# Editing a nanobody against a Streptomyces PLAT domain-containing protein

A tyrosine stands out on the strands that form this binding site, with a phenylalanine, several valines and a scattering of charged residues around it. The target is a PLAT domain-containing protein from Streptomyces, possibly just one domain of it, and the binder is a nanobody.

Target sequence: MRLRSKSMLFVAASVAFLSATTITSASAATGVVLSAETTGAFGDAYVTFASRTYASKIEFRSVDTLADGHHARLRLITKRSNGVQATWPWRINYGGKGAQPEWTTSLTDKEGIAEVRLQVCRGEGDALINCVYSDWRSNGLA

Starting nanobody: QVQLQESGGGLVQAGGSLRLSCAASGSITDDDRAGWYRQAPGKQREFVAISILSKTAYAGSVKGRFTISRDNAKNTVYLQMNSLEPEDTAVYYCNVKSIFGNYWGQGTQVTVSA

Structure prediction before any mutation:
Amino acid sequence: MRLRSKSMLFVAASVAFLSATTITSASAATGVVLSAETTGAFGDAYVTFASRTYASKIEFRSVDTLADGHHARLRLITKRSNGVQATWPWRINYGGKGAQPEWTTSLTDKEGIAEVRLQVCRGEGDALINCVYSDWRSNGLA
Amino acid sequence: QVQLQESGGGLVQAGGSLRLSCAASGSITDDDRAGWYRQAPGKQREFVAISILSKTAYAGSVKGRFTISRDNAKNTVYLQMNSLEPEDTAVYYCNVKSIFGNYWGQGTQVTVSA
Repeated sequence: MRLRSKSMLFVAASVAFLSATTITSASAATGVVLSAETTGAFGDAYVTFASRTYASKIEFRSVDTLADGHHARLRLITKRSNGVQATWPWRINYGGKGAQPEWTTSLTDKEGIAEVRLQVCRGEGDALINCVYSDWRSNGLA
Repeated sequence: QVQLQESGGGLVQAGGSLRLSCAASGSITDDDRAGWYRQAPGKQREFVAISILSKTAYAGSVKGRFTISRDNAKNTVYLQMNSLEPEDTAVYYCNVKSIFGNYWGQGTQVTVSA
């Protein structure tokens, strides 16, 4: 597809979508994966960045790894280039033994999103019993 | 599109072992979440094992007996199942999640007789 077909509506548009095989891969710099594990709680998140200030898709998954009446929860933590961190709303897994709810959301920080990480906790009511952070992962568009 | 095909299921006596394989039609990397799930008749599909970023997690009912592993060079995910019990009888499904999509296999039957 060498003729930049975007907006290229020239007359002979018997546009044969023969099959678009492109060598250009999707940029790995547009997305990161996060995971973390503590006793009783496992979590992961796939974060797709659309700009320096916008994560267009965040796909969370929580796993409750103990059948003991406690819950698992997770949230995203973001960091700006100046080091300021923000915490975002908890996603709480009340499903019990082996439950694996998923959530999809997005996130905007007008001051920028330089890095993200996941916090995973085991909890009881409002109390957090065990918590862990994933490694920080960078926004490739920051 | 990634297609997943499970194999290695079958009938086994309690206490026995099976190794499930999940062949992917595309590349699998450590950033891709690999998982095994199972569904017994009349029950909801349940989590068995996950592997992502060199981390693993297991359902409590299988921890210590089952091991998830992967061979990214062969685009294959494995589940080693030891000390099998009748309660492990189910259809086992492979799952791979990437930044691009969430893919499921068709399942393989595991039957554990008393």

Numbering runs sequentially along each chain, not by an antibody scheme. All structures are predictions, and the changes in binding are computed from them rather than measured.

At the start, the nanobody's CDR1 and CDR3 meet that tyrosine, target Y46, while CDR2 covers target F42. Each candidate is made from the incumbent, the best design so far, and compared with it. Edits carry forward only when a candidate takes its place.

## Candidate 1

Q: What happens with D31I, which puts a hydrophobic residue in place of a CDR1 acid?

A: The candidate is predicted to bind much more weakly. Binder D31 rests against target V33 and makes a backbone hydrogen bond with target Y46. Isoleucine may disturb this arrangement, but there is no reliable model of the complex to show how.

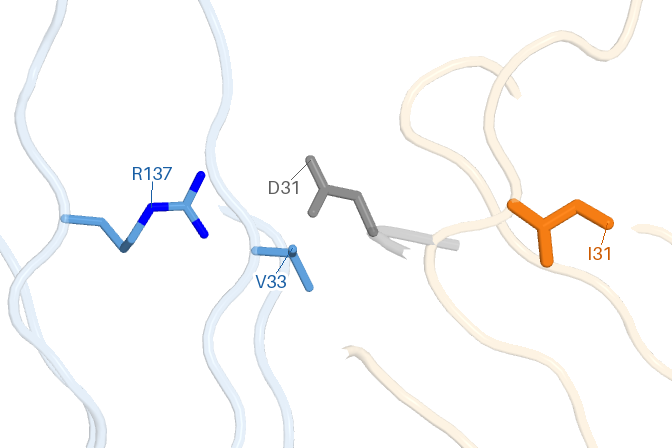
D31I is overlaid on the earlier pose, with the old side chain gray, the new one orange and target V33 and R137 blue. Dashes in these pictures mark polar contacts in a single prediction; a bond that most other predictions lack is treated as absent in the text.

## Candidate 2

Q: How does I52V, which trims one carbon from a CDR2 side chain, fare?

A: It is predicted to bind more tightly and becomes the incumbent. Isoleucine touches target V33, F42, D44 and Y46, whereas valine keeps only F42. Lost contacts do not explain a gain, though the smaller residue may relieve crowding.

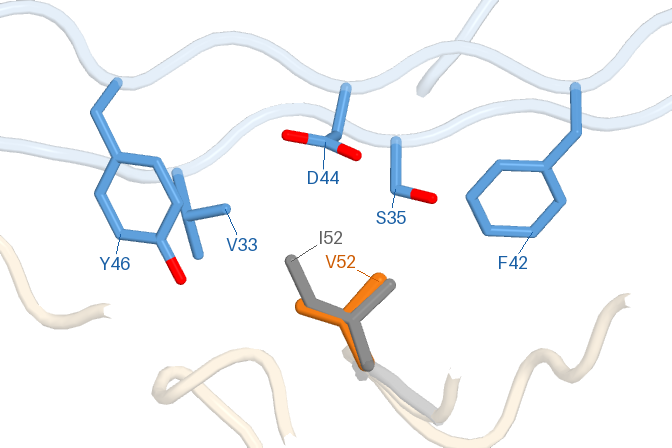
I52V is shown with target V33, S35, F42, D44 and Y46.

## Candidate 3

Q: What follows from V52I + S98N + I99F, spanning CDR2 and CDR3?

A: Predicted binding is about the same, so the incumbent stays. Binder I52 recovers its earlier contacts, and N98, like serine, only grazes target Y46. Binder F99 keeps target G31 and Y46 while trading T48 for V32 and V33, and binder R33 gains a salt bridge to target E102. The CDR3 edits may offset the cost of restoring isoleucine.

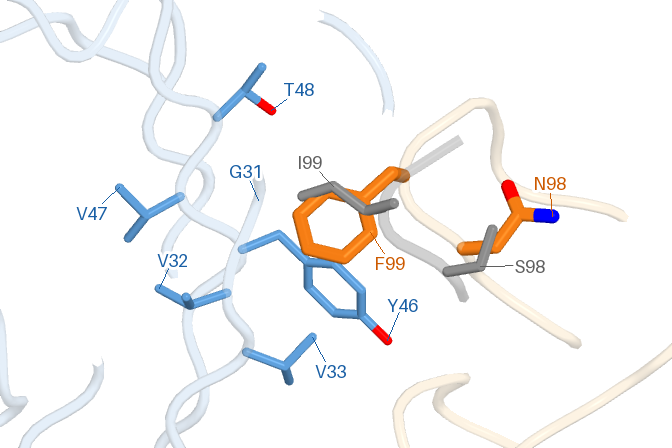
I99F and S98N appear beside target G31, V32, V33, Y46 and T48.

## Candidate 4

Q: What does R33F, a charged-to-aromatic edit in CDR1, do?

A: Much weaker binding is predicted. Binder R33 forms a salt bridge with target D44, makes a backbone hydrogen bond with target Y46 and lies against that tyrosine. The candidate cannot be placed with confidence. Phenylalanine cannot pair with an acid, which probably outweighs removing a positive charge near target R61.

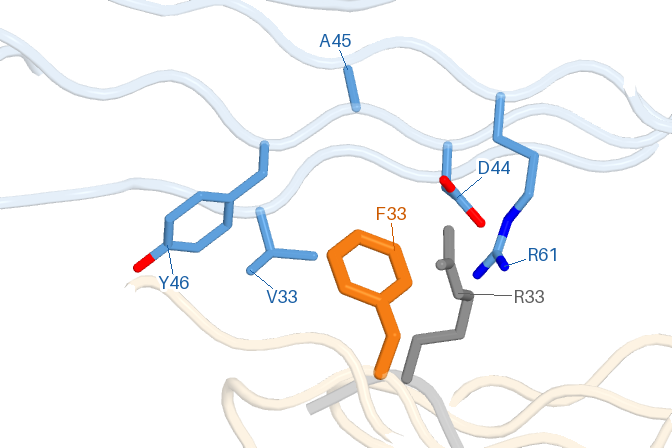
R33F is shown among target V33, D44, Y46 and R61.

## Candidate 5

Q: How does L53V in CDR2 compare with the incumbent?

A: It is predicted to bind more weakly. Leucine lies against target V33 and L34, while valine touches V33 and S35. The longer side chain's reach to hydrophobic L34 seems worth more than contact with a polar serine.

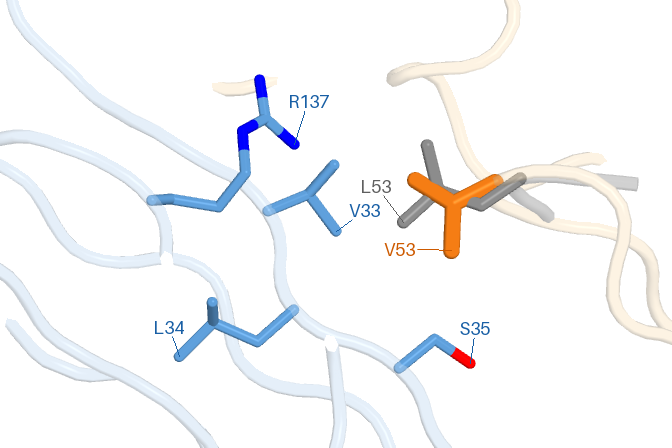
L53V appears with target V33, L34, S35 and R137.

## Candidate 6

Q: What comes of reversing a CDR2 charge with K55E?

A: Predicted binding weakens. Lysine runs along target S35, A36 and F42. Glutamate loses the F42 contact and sits near target E37, so both poorer packing and repulsion between acids may contribute.

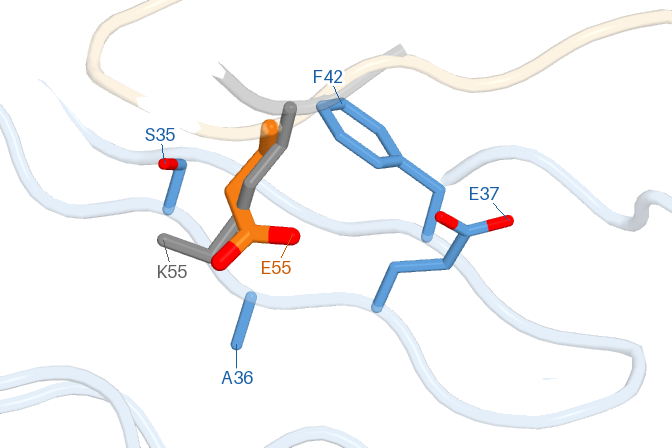
K55E is shown beside target S35, A36, E37 and F42.

## Candidate 7

Q: What is the effect of R33Y + I50G + S98G, one edit in each CDR?

A: This candidate is predicted to bind far more weakly, and no dependable pose emerges. Tyrosine lacks the charge that pairs with target D44, binder G50 has no side chain to lay on target F42, and glycines may loosen the loops. Their separate costs are unknown.

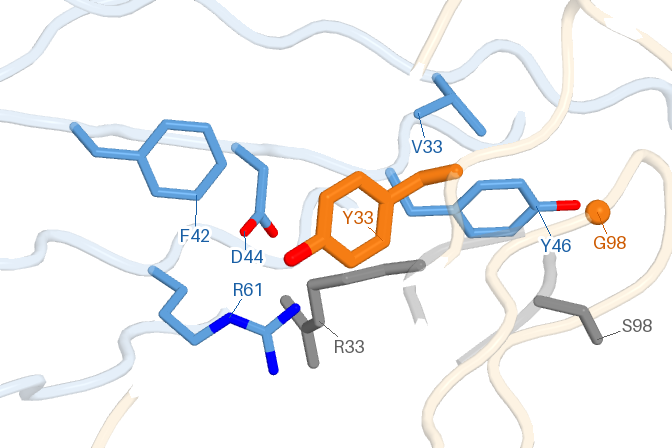
R33Y and S98G are drawn with target F42, D44, Y46 and R61.

## Candidate 8

Q: What does T56I, which removes a CDR2 hydroxyl, do?

A: Predicted binding is essentially unchanged, and the edit is not kept. Either side chain only brushes target E37 and F42, so extra hydrophobic surface probably has little to cover.

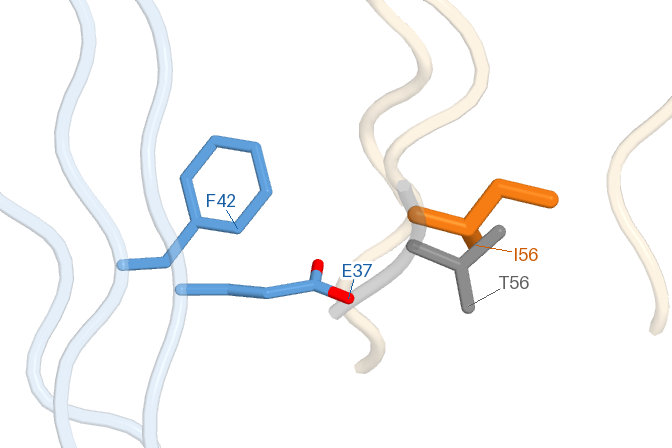
T56I appears near target E37 and F42.

## Candidate 9

Q: How does S98N + I99F + F100D, all in CDR3, fare?

A: It is predicted to bind more tightly and takes over as incumbent. Binder F99 again spreads across target G31, V32, V33 and Y46, and binder R33 again reaches target E102. Binder N98 hardly meets the target, and position 100 has no consistent contact before or after. The broad ring at 99 is a plausible source of the gain, but no candidate isolates it.

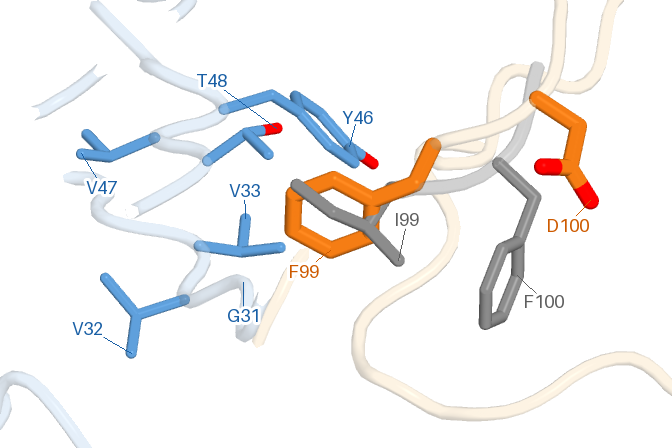
I99F and F100D are shown with target G31, V32, V33, Y46 and T48.

## Candidate 10

Q: What happens with D31E + L53D + F99Y, spread across the CDRs?

A: The prediction is weaker binding. Binder E31 keeps aspartate's contacts. Binder D53 loses target L34 but forms a salt bridge with target R137, while binder Y99 gives up packing against target V33 and hydrogen-bonds to the target backbone from G31 to V33. These polar bonds may not repay the lost packing and the cost of shedding water.

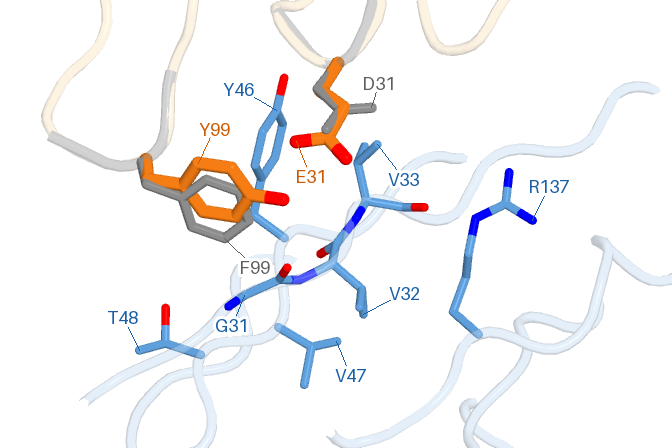
F99Y and D31E appear with target G31, V32, V33, Y46 and R137.

## Candidate 11

Q: What results from R33K + L53K + K97R, which exchanges basic residues and adds another?

A: Binding is predicted to be much weaker, with no trustworthy pose. In the incumbent, binder R33 pairs with target D44 and E102, and binder K97 with target E59. Keeping the charges may not preserve that geometry, but binder K53 also brings charge to a hydrophobic contact, so the cause is unresolved.

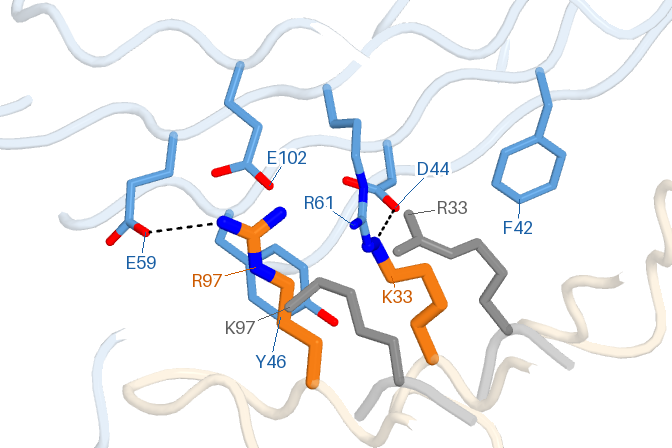
R33K and K97R are shown among target D44, Y46, E59, R61 and E102.

## Candidate 12

Q: What does the CDR1 edit D31I do to the present incumbent?

A: The candidate is predicted to bind more tightly and becomes the new incumbent. Binder I31 loses aspartate's contacts with target V33 and Y46 and makes no lasting ones. Elsewhere, binder I50 gains target V63, and binder V52 gains packing and a backbone hydrogen bond with target S35, although some packing against target Q100 and E59 is lost.

The benefit therefore looks indirect. The same edit sharply weakens predicted binding in candidate 1, so its effect appears to depend on the edits adopted since.

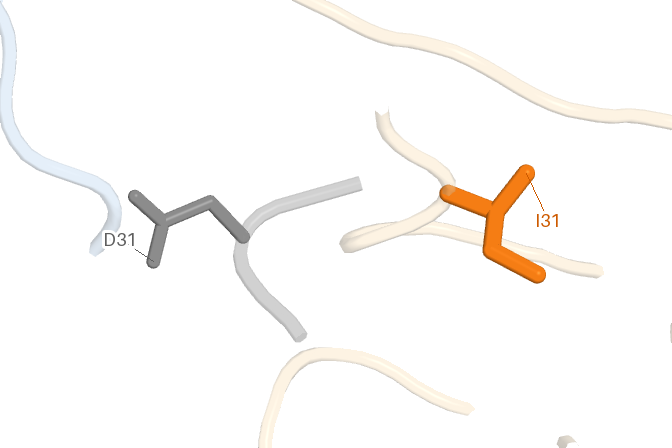
D31I is shown with the old binder overlaid on the new pose and no target residue close enough to draw.

## Candidate 13

Q: How does R33P + I50V + K97H, again touching every CDR, compare?

A: It is predicted to bind far more weakly, and its placement is uncertain. Proline removes the charge facing target D44 and E102 and constrains the backbone. Valine shortens a side chain touching target F42, R61 and V63, and mostly neutral histidine is a poorer partner for target E59. Any of these could contribute.

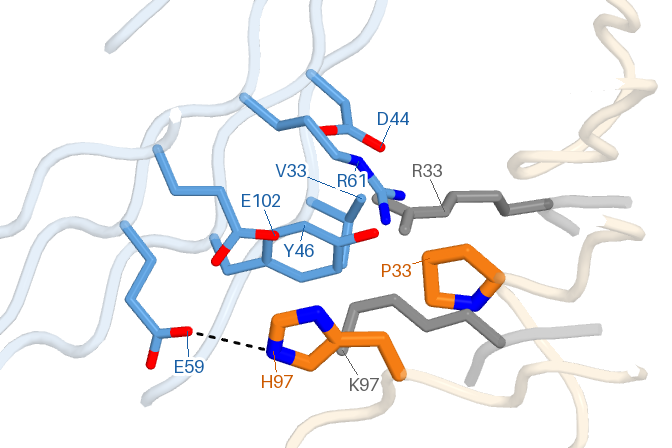
R33P and K97H appear with target D44, Y46, E59, R61 and E102.

## Candidate 14

Q: What follows from R33K + L53F + F99L, which keeps each position basic or hydrophobic?

A: Predicted binding falls steeply, leaving no reliable pose to interpret. Lysine may not span target D44 and E102 as arginine's forked tip does. Binder F53 might also crowd target V33 and L34, and binder L99 lacks the ring that meets target Y46.

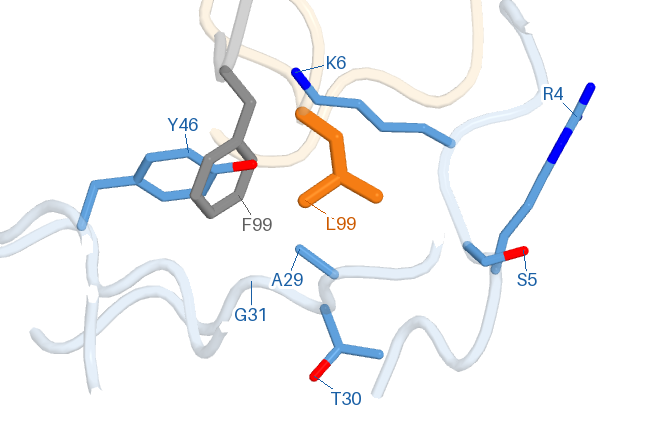
F99L is drawn with target R4, K6, A29, T30, G31 and Y46.

## Candidate 15

Q: What is the effect of D32L, which replaces another CDR1 acid?

A: The candidate is predicted to bind more weakly. Leucine settles against target V33 and Y46, which aspartate only skims. However, backbone hydrogen bonds disappear between binder V52 and target S35 and between binder K97 and target Y46. The added bulk may push the other loops out of position.

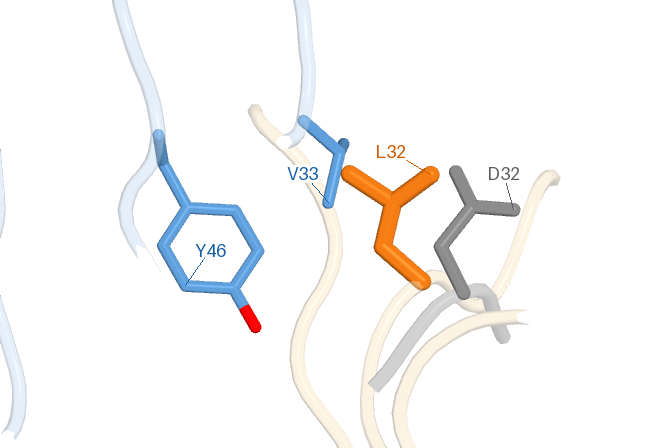
D32L appears beside target V33 and Y46.

## Candidate 16

Q: What does V52T, which swaps a CDR2 methyl for a hydroxyl, do?

A: It is predicted to bind much more weakly. Valine contacts target S35, F42 and D44, but threonine retains only F42, and the nanobody shifts. New hydrogen bonds form to target G98 and E102, while binder R33 stops packing against target Y46 and binder Y37 loses its hydrogen bond to target Q100. A polar group seems poorly suited to this snug spot.

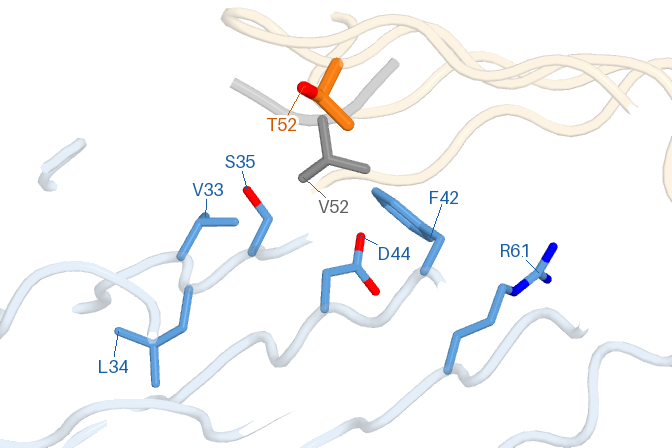
V52T is shown with target V33, S35, F42, D44 and R61.

## The final design and what this target wants

Candidate 12 is the best design overall. It carries D31I + I52V + S98N + I99F + F100D and is predicted to bind much more tightly than the start, with a confidently modelled interface.

Final sequence: QVQLQESGGGLVQAGGSLRLSCAASGSITDIDRAGWYRQAPGKQREFVAISVLSKTAYAGSVKGRFTISRDNAKNTVYLQMNSLEPEDTAVYYCNVKNFDGNYWGQGTQVTVSA

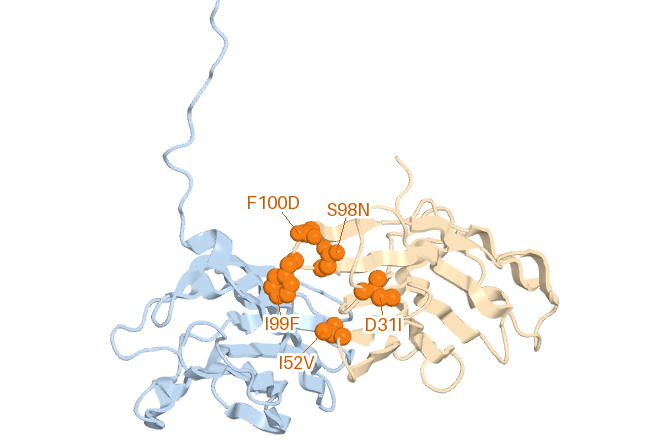
The final complex shows the target in pale blue and the binder in pale orange, with side chains that differ from the start as orange spheres.

Around target Y46, the predictions favor arginine at binder 33, paired with target D44 and E102, and lysine at binder 97, paired with target E59. Every candidate replacing R33 fares far worse, although only R33F is tested alone and K97 never changes independently. Phenylalanine at binder 99 covers target G31 to V33 and Y46, with support only from combined edits.

In CDR2, they favor closely fitted hydrophobic side chains: binder I50 and the compact V52 against target F42, and binder L53 reaching target L34. Binder K55 also lies against F42, and framework Y37 and F47, both untested, extend the interface to target R61, Q100 and V63. Isoleucine at binder 31 helps only in the later background.

The predictions disfavor threonine at binder 52, the shorter valine at 53, glutamate at 55 and leucine at 32. Added contacts do not guarantee tighter predicted binding, especially when existing packing or backbone hydrogen bonds are lost in exchange.